Designing a minibinder against a rhodanese domain-containing protein

The site on this rhodanese domain-containing protein from Eubacteriales poses a mixed chemical problem. Its helices expose aliphatic and aromatic side chains among charged groups, most of them basic, so a binder has to cover a greasy surface without stranding those charges away from water. The candidate is a 63-residue minibinder with two helices and an acidic tail.

Target sequence: MKLLLKKYLIKYEDIKDEITVDVRTKEQYSENNVFKYNIPIMTKEEHDFLHRHLFWAEVIVIYGMIKNIKEITKDLIRVSHNKTKALIIGCSKGRLRSPTMWAYAKLIGINAKVLENGILGIKKY

Starting binder sequence: DEEDEEEEKASKARAKEAVKEFKKAAEKLGPPSSDDVKEALDAFEDFLEDFAEDIKDDDDDDD

Predicted structure:
Amino acid sequence: MKLLLKKYLIKYEDIKDEITVDVRTKEQYSENNVFKYNIPIMTKEEHDFLHRHLFWAEVIVIYGMIKNIKEITKDLIRVSHNKTKALIIGCSKGRLRSPTMWAYAKLIGINAKVLENGILGIKKY
Amino acid sequence: DEEDEEEEKASKARAKEAVKEFKKAAEKLGPPSSDDVKEALDAFEDFLEDFAEDIKDDDDDDD
């Protein structure tokens, strides 16, 4: 089962011409914008709420995404050039927000992978 | 041991419940019934199992 994850993870150094999408909050992206696009899965307020209720974290992310699903879907289709370009989806550590957005992208037919170890794991040297 | 087994079982149950909520929330989109989608949902469940194990050790700022 864990071998299955290797198929959908990608290291930063292996990214070539895929479109990069940061799903962190607008505020986090403004501080570190290595990726080309920002499509937040949830607002800062929702993310702060998640931190206070980690027991419910998966559900909070899923319903946060669904609350904004029309905008998120529009943005995913736009940045993937009508689902023709592969996406690399990243969040801070690649553990929750980016896998959730990745699963949705796959559900609607977009080729995508998750950035292994997230955007904070990118080494600038 | 029996404590580690219970924690693994809890993490799997947590991931399964989250995937059920994901499918419920995406119900109106009617996911295509294809092997690629089924495989992606299996991988999503594995992602969530790993997350559930990680949060019991420390606070994760990725969430």

All structures and effects described here come from computation, and none from experiment. Each design adds mutations to the parent, the best binder up to that point, and is compared with it.

The first design combines A18P and E49M and is predicted to impair binding severely. In the parent, A18 in the first helix rests against target E58, while E49 in the second has no lasting contact. The mutant cannot be placed reliably on the target. Proline probably disrupts the helix, although the two mutations are not tested separately.

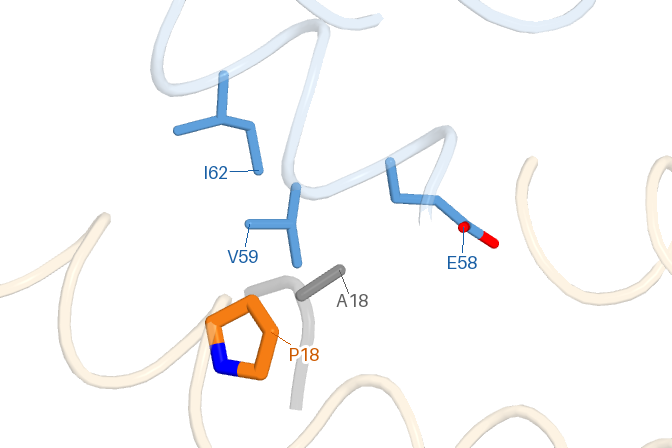
A18P overlaid on the parent's pose near target E58, V59 and I62, with the old side chain gray, the new one orange and target residues blue. Here and below, any dashes link polar atoms that lie close in one sampled model; the description keeps to bonds found in a majority of the models.

F22L, in the first helix, is predicted to impair binding greatly. The parent's phenylalanine lies among target I62, M65, A103, Y104 and L107, and with leucine the model finds no dependable binding arrangement. The smaller, branched side chain may be unable to span this hydrophobic patch as the ring does.

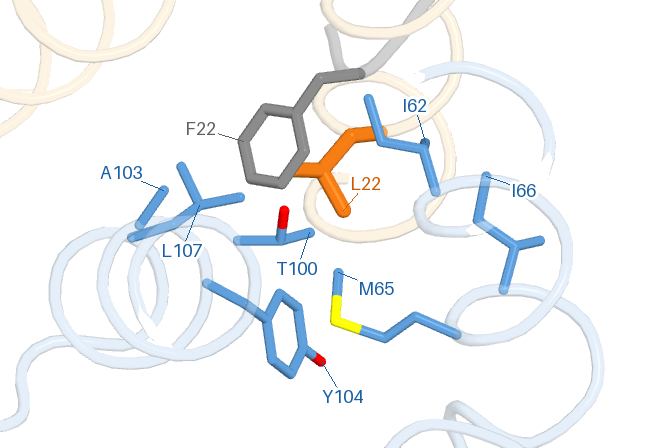
F22L among target I62, M65, I66, A103, Y104 and L107.

F51Y, in the second helix, is predicted to improve binding and is carried forward. Tyrosine touches the same target residues as phenylalanine: A57, E58, R95 and L96. A hydroxyl plausibly suits these partly charged surroundings, but it shows no hydrogen bond of its own. Elsewhere, binder L29 reaches target I69, binder E39 gains a hydrogen bond to target Y8, and binder D46 shifts from target M1 to K2, so the source of the gain is uncertain.

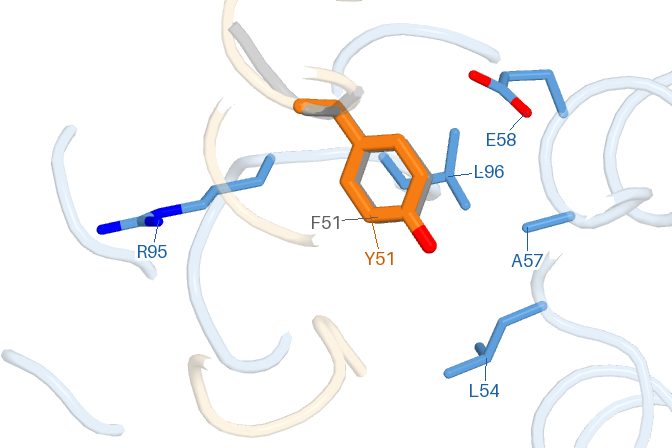
F51Y beside target L54, A57, E58, R95 and L96.

With A40I, also in the second helix, binding is predicted to improve, and this design becomes the parent. Alanine meets target W102 and K106, and isoleucine extends that reach to A103 and L107, apparently filling spare hydrophobic space. The binder's connecting loop also engages: S33 forms a backbone hydrogen bond with target L107 and touches I108, while binder S34 settles against target L107. Binder E39 loses its packing against target K7.

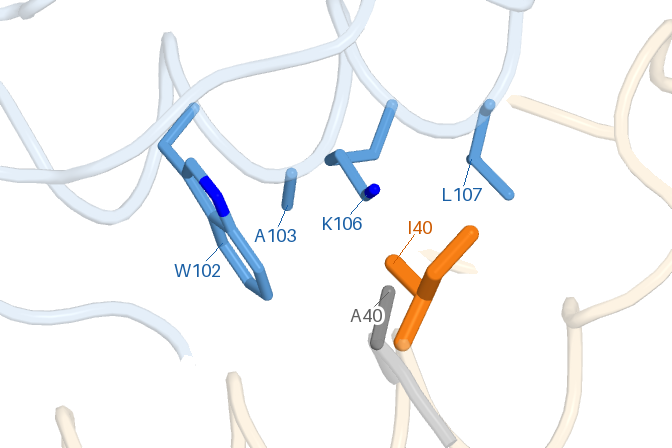
A40I against target W102, A103, K106 and L107.

F22L on this new parent is predicted to impair binding sharply. The ring had contacted target I62, M65, A103 and L107, and its replacement leaves no trustworthy model of the complex. The gains in the second helix do not appear to make this phenylalanine dispensable.

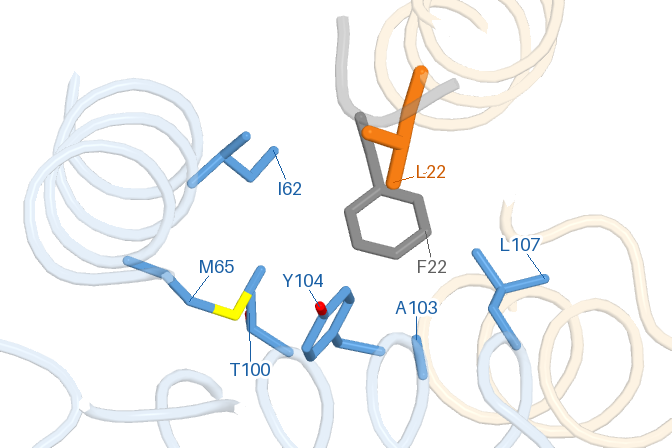
F22L overlaid on the parent's pose, with target I62, M65, A103, Y104 and L107.

F47M, in the second helix, is predicted to impair binding. Phenylalanine sits among target L5, Y8, L9, P99, W102 and V114. Methionine keeps most of these neighbours but lets go of Y8 and L9, and binder L48 parts from target E58. A flexible hydrophobic chain seems to fill this pocket less fully than a broad ring.

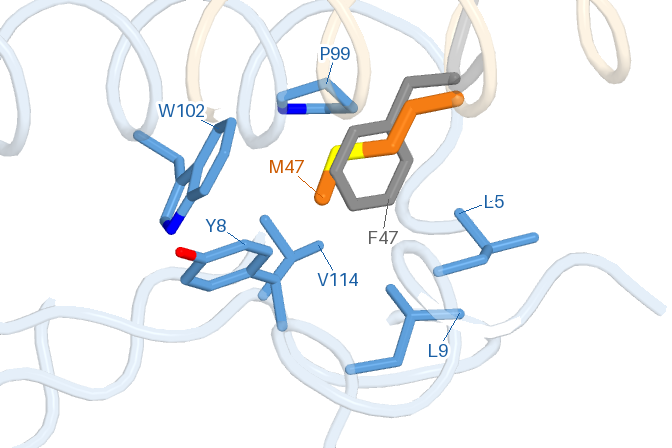
F47M among target L5, Y8, L9, P99, W102 and V114.

The loop mutation S33I is predicted to impair binding severely. Serine bonds through its backbone to target L107 and lies against I108, whereas the isoleucine design has no reliable placement. A side chain that branches so close to the backbone may crowd this junction or distort the loop.

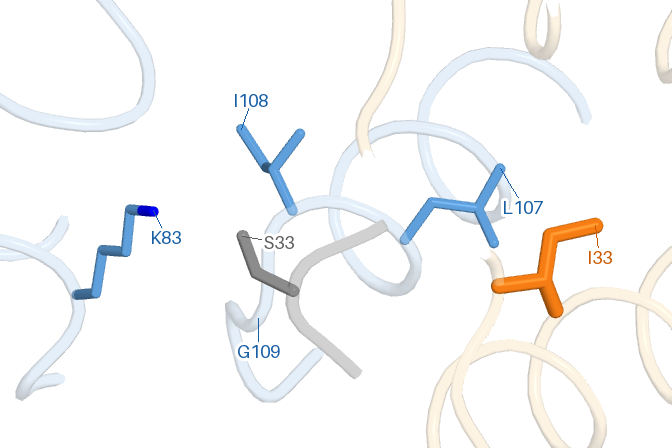
S33I overlaid on the parent's pose near target K83, L107, I108 and G109.

Together, F22L and E49R are predicted to impair binding. Leucine contacts target A103, Y104 and L107 but loses the ring's reach to I62 and M65. The first helix makes some new contacts, yet binder R14 and E21 lose their hydrogen bonds to target L54 and Y63, respectively. Binder E49 only grazed target K2, and arginine finds no stable partner, so the contacts do not explain why the penalty is milder than for F22L alone.

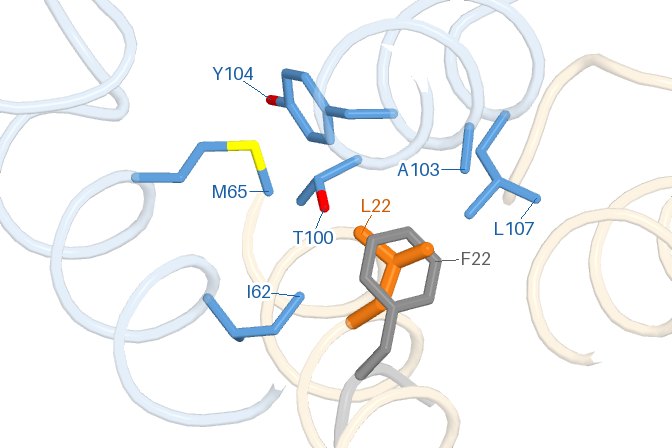
F22L with target I62, M65, T100, A103, Y104 and L107.

F44L, in the second helix, is predicted to impair binding greatly. Phenylalanine covers target P99, T100 and A103, while leucine reaches only A103. Binder R14 also loses its hydrogen bond to target L54 and its packing against E58, and binder F47 slips off target Y8. The ring may therefore help seat both helices as well as covering its own patch.

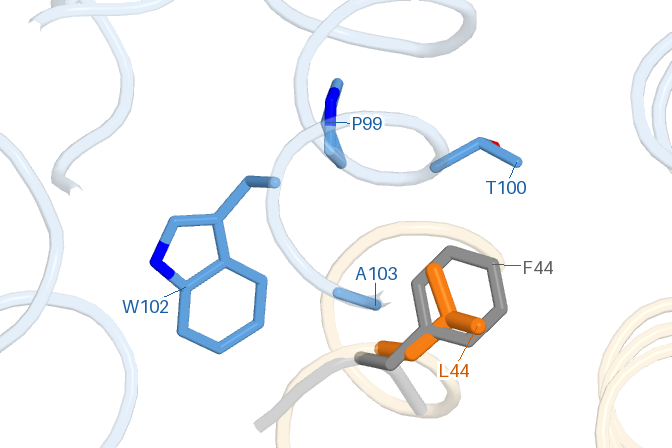
F44L beside target P99, T100, W102 and A103.

E49S is predicted to leave binding about the same, and the parent stays. Glutamate and serine both merely brush target K2, which suggests that the charge at this second-helix position contributes little.

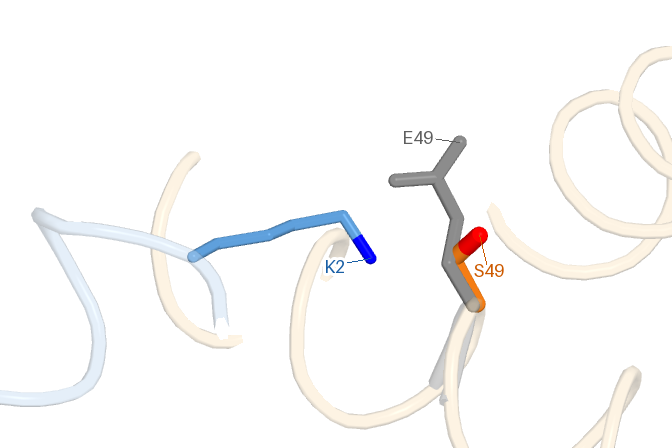
E49S near target K2.

In the acidic tail, D62Q makes no appreciable difference to predicted binding and is not kept. The parent's backbone here forms hydrogen bonds to target H47 and R97. Glutamine instead lies against target K93 and bonds to R95, apparently an even exchange of polar contacts.

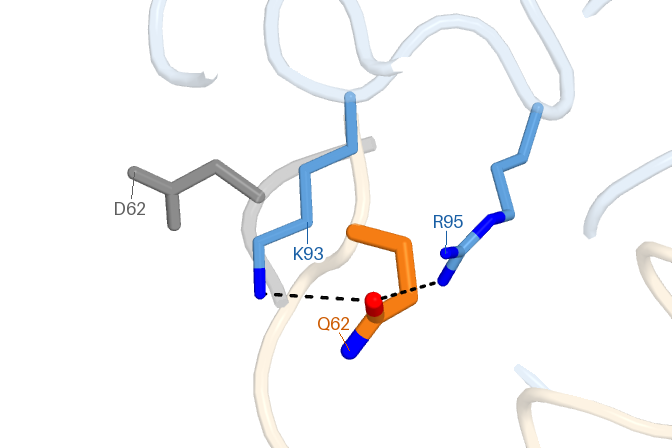
D62Q near target K93 and R95, with the parent overlaid on the new pose.

D61L, its neighbour in the tail, leaves predicted binding essentially unchanged and is set aside. Aspartate forms salt bridges with target K93 and R95, while leucine only skims H51 and K93. Binder D63 picks up contacts with target L96 and R97, and binder L48 loses target E58. Either the tail compensates by rearranging, or those salt bridges are worth little.

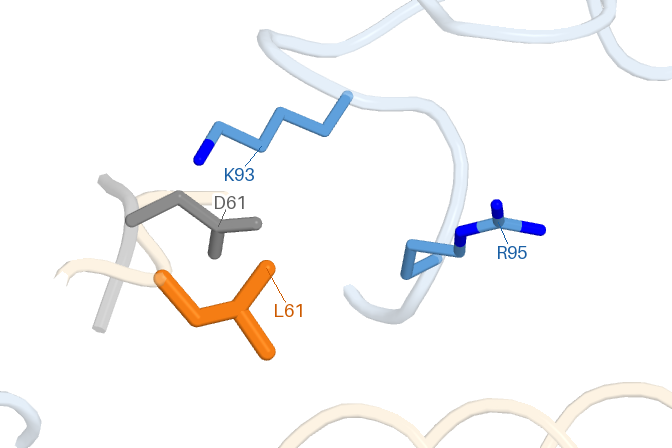
D61L beside target K93 and R95.

D60E is predicted to have little effect on binding, so the parent is retained. Neither acid holds a persistent contact with the target, and the extra methylene group seems to bring nothing useful within reach of the tail.

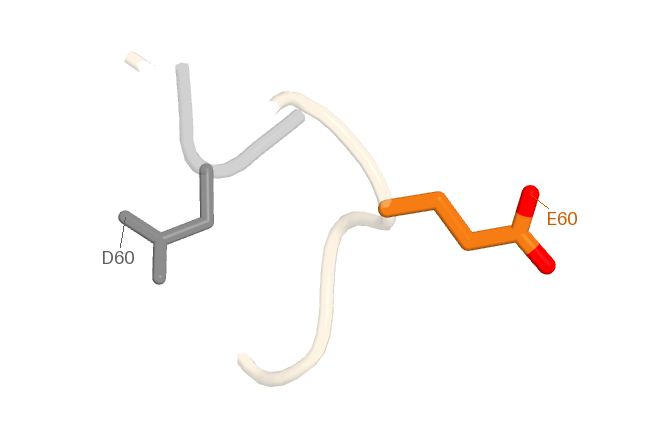
D60E with the parent overlaid on the new pose and no target residue close enough to draw.

With D62H, predicted binding stays level, and the mutation is dropped. The backbone hydrogen bonds to target H47 and R97 give way to packing against target L54. Aspartate, glutamine and histidine perform alike with different partners, which suggests that no single arrangement at this position matters much.

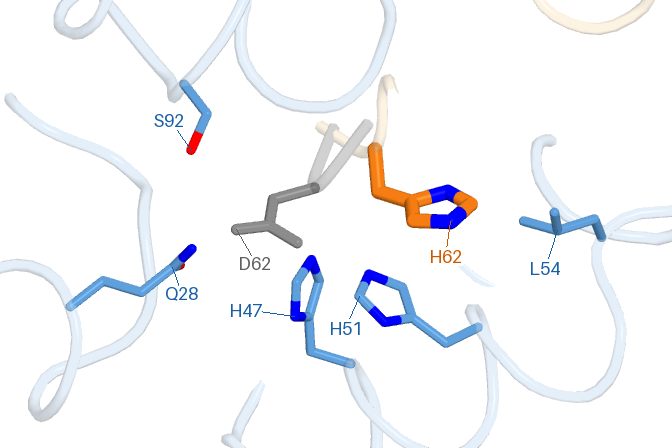
D62H with target Q28, H47, H51, L54 and S92.

The pair D1S and D61A is predicted to improve binding, and both mutations enter the parent. The binder's first residue has no regular target contact in either form. In the tail, alanine gives up the salt bridges to target K93 and R95 and scarcely reaches H51. The contacts do not account for the gain. Removing negative charge might relieve repulsion within this very acidic binder, but D61L also removes a charge without benefit, and neither mutation can be credited alone.

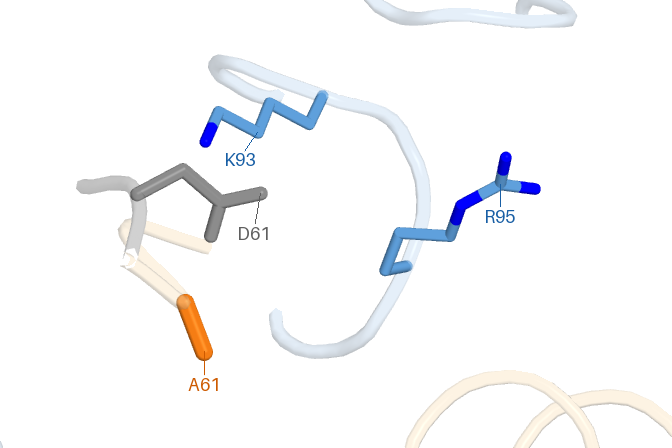
D61A near target K93 and R95.

Combining F22L with D46E is predicted to impair binding severely. Leucine retains target I62, A103, Y104 and L107 but loses M65, while glutamate in the second helix adds target L4 to the contacts with K2 and L5. Despite some new packing along the first helix, binder R14 loses its hydrogen bond to target L54, and binder S33 releases target L107 and I108. F22L is the likelier cause given its effect alone on earlier parents, though a contribution from D46E cannot be excluded.

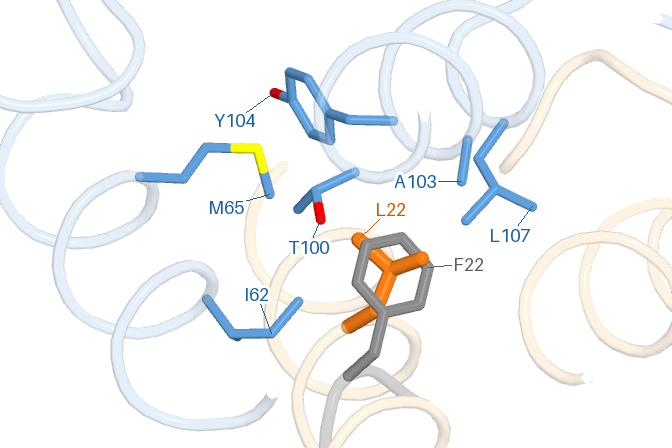
F22L surrounded by target I62, M65, T100, A103, Y104 and L107.

S33E, in the connecting loop, is predicted to leave binding much as it is and is not adopted. Glutamate preserves the backbone hydrogen bond to target L107 and the contact with I108, and adds a salt bridge to K83 that may be too exposed to help. Since a longer side chain fits here, the trouble with isoleucine probably lies in its branching or hydrophobicity more than its size.

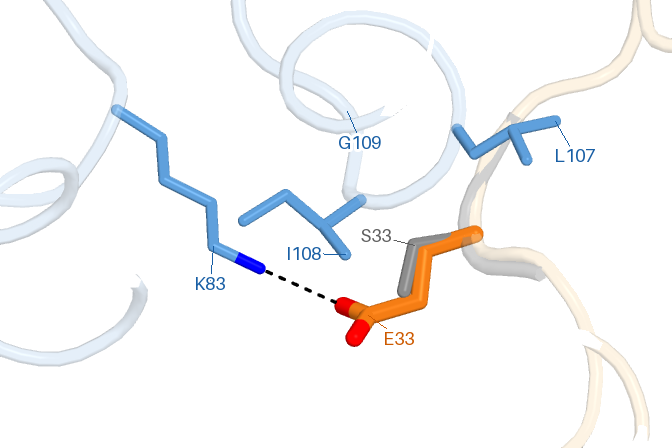
S33E beside target K83, L107, I108 and G109.

The best design carries D1S, A40I, F51Y and D61A. It is predicted to bind far better than the starting binder, and its interface is modelled with confidence.

Final binder sequence: SEEDEEEEKASKARAKEAVKEFKKAAEKLGPPSSDDVKEILDAFEDFLEDYAEDIKDDDDADD

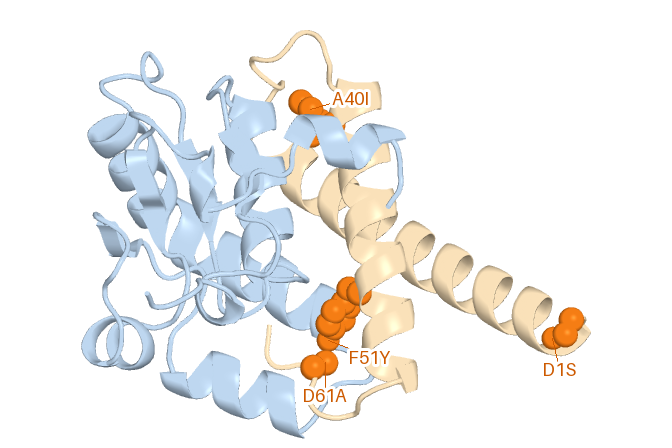
The final complex, with the target pale blue, the binder pale orange and the side chains that differ from the start shown as orange spheres.

Against this target, the predictions favor a binder with an aromatic core. Phenylalanine is preferred at binder position 22, bridging target I62 and M65 to A103 and L107; at 44, covering target P99, T100 and A103; and at 47, reaching from target L5, Y8 and L9 to W102. Isoleucine is favored over alanine at position 40, where there seems to be room for more hydrophobic bulk, and tyrosine over phenylalanine at 51, beside target E58 and R95.

Around that core, binder R14, E39, D50 and D54 pair with target E58, K7, K2 and R95, respectively, although no mutation tests them. Binder position 33 accepts serine or glutamate, both of which keep the backbone bond to target L107. Position 49 tolerates serine, the tail accepts varied side chains, and serine at 1 with alanine at 61 is favored as a pair. The predictions argue against leucine at 22 or 44, methionine at 47, isoleucine at 33 and, less certainly, proline within the first helix.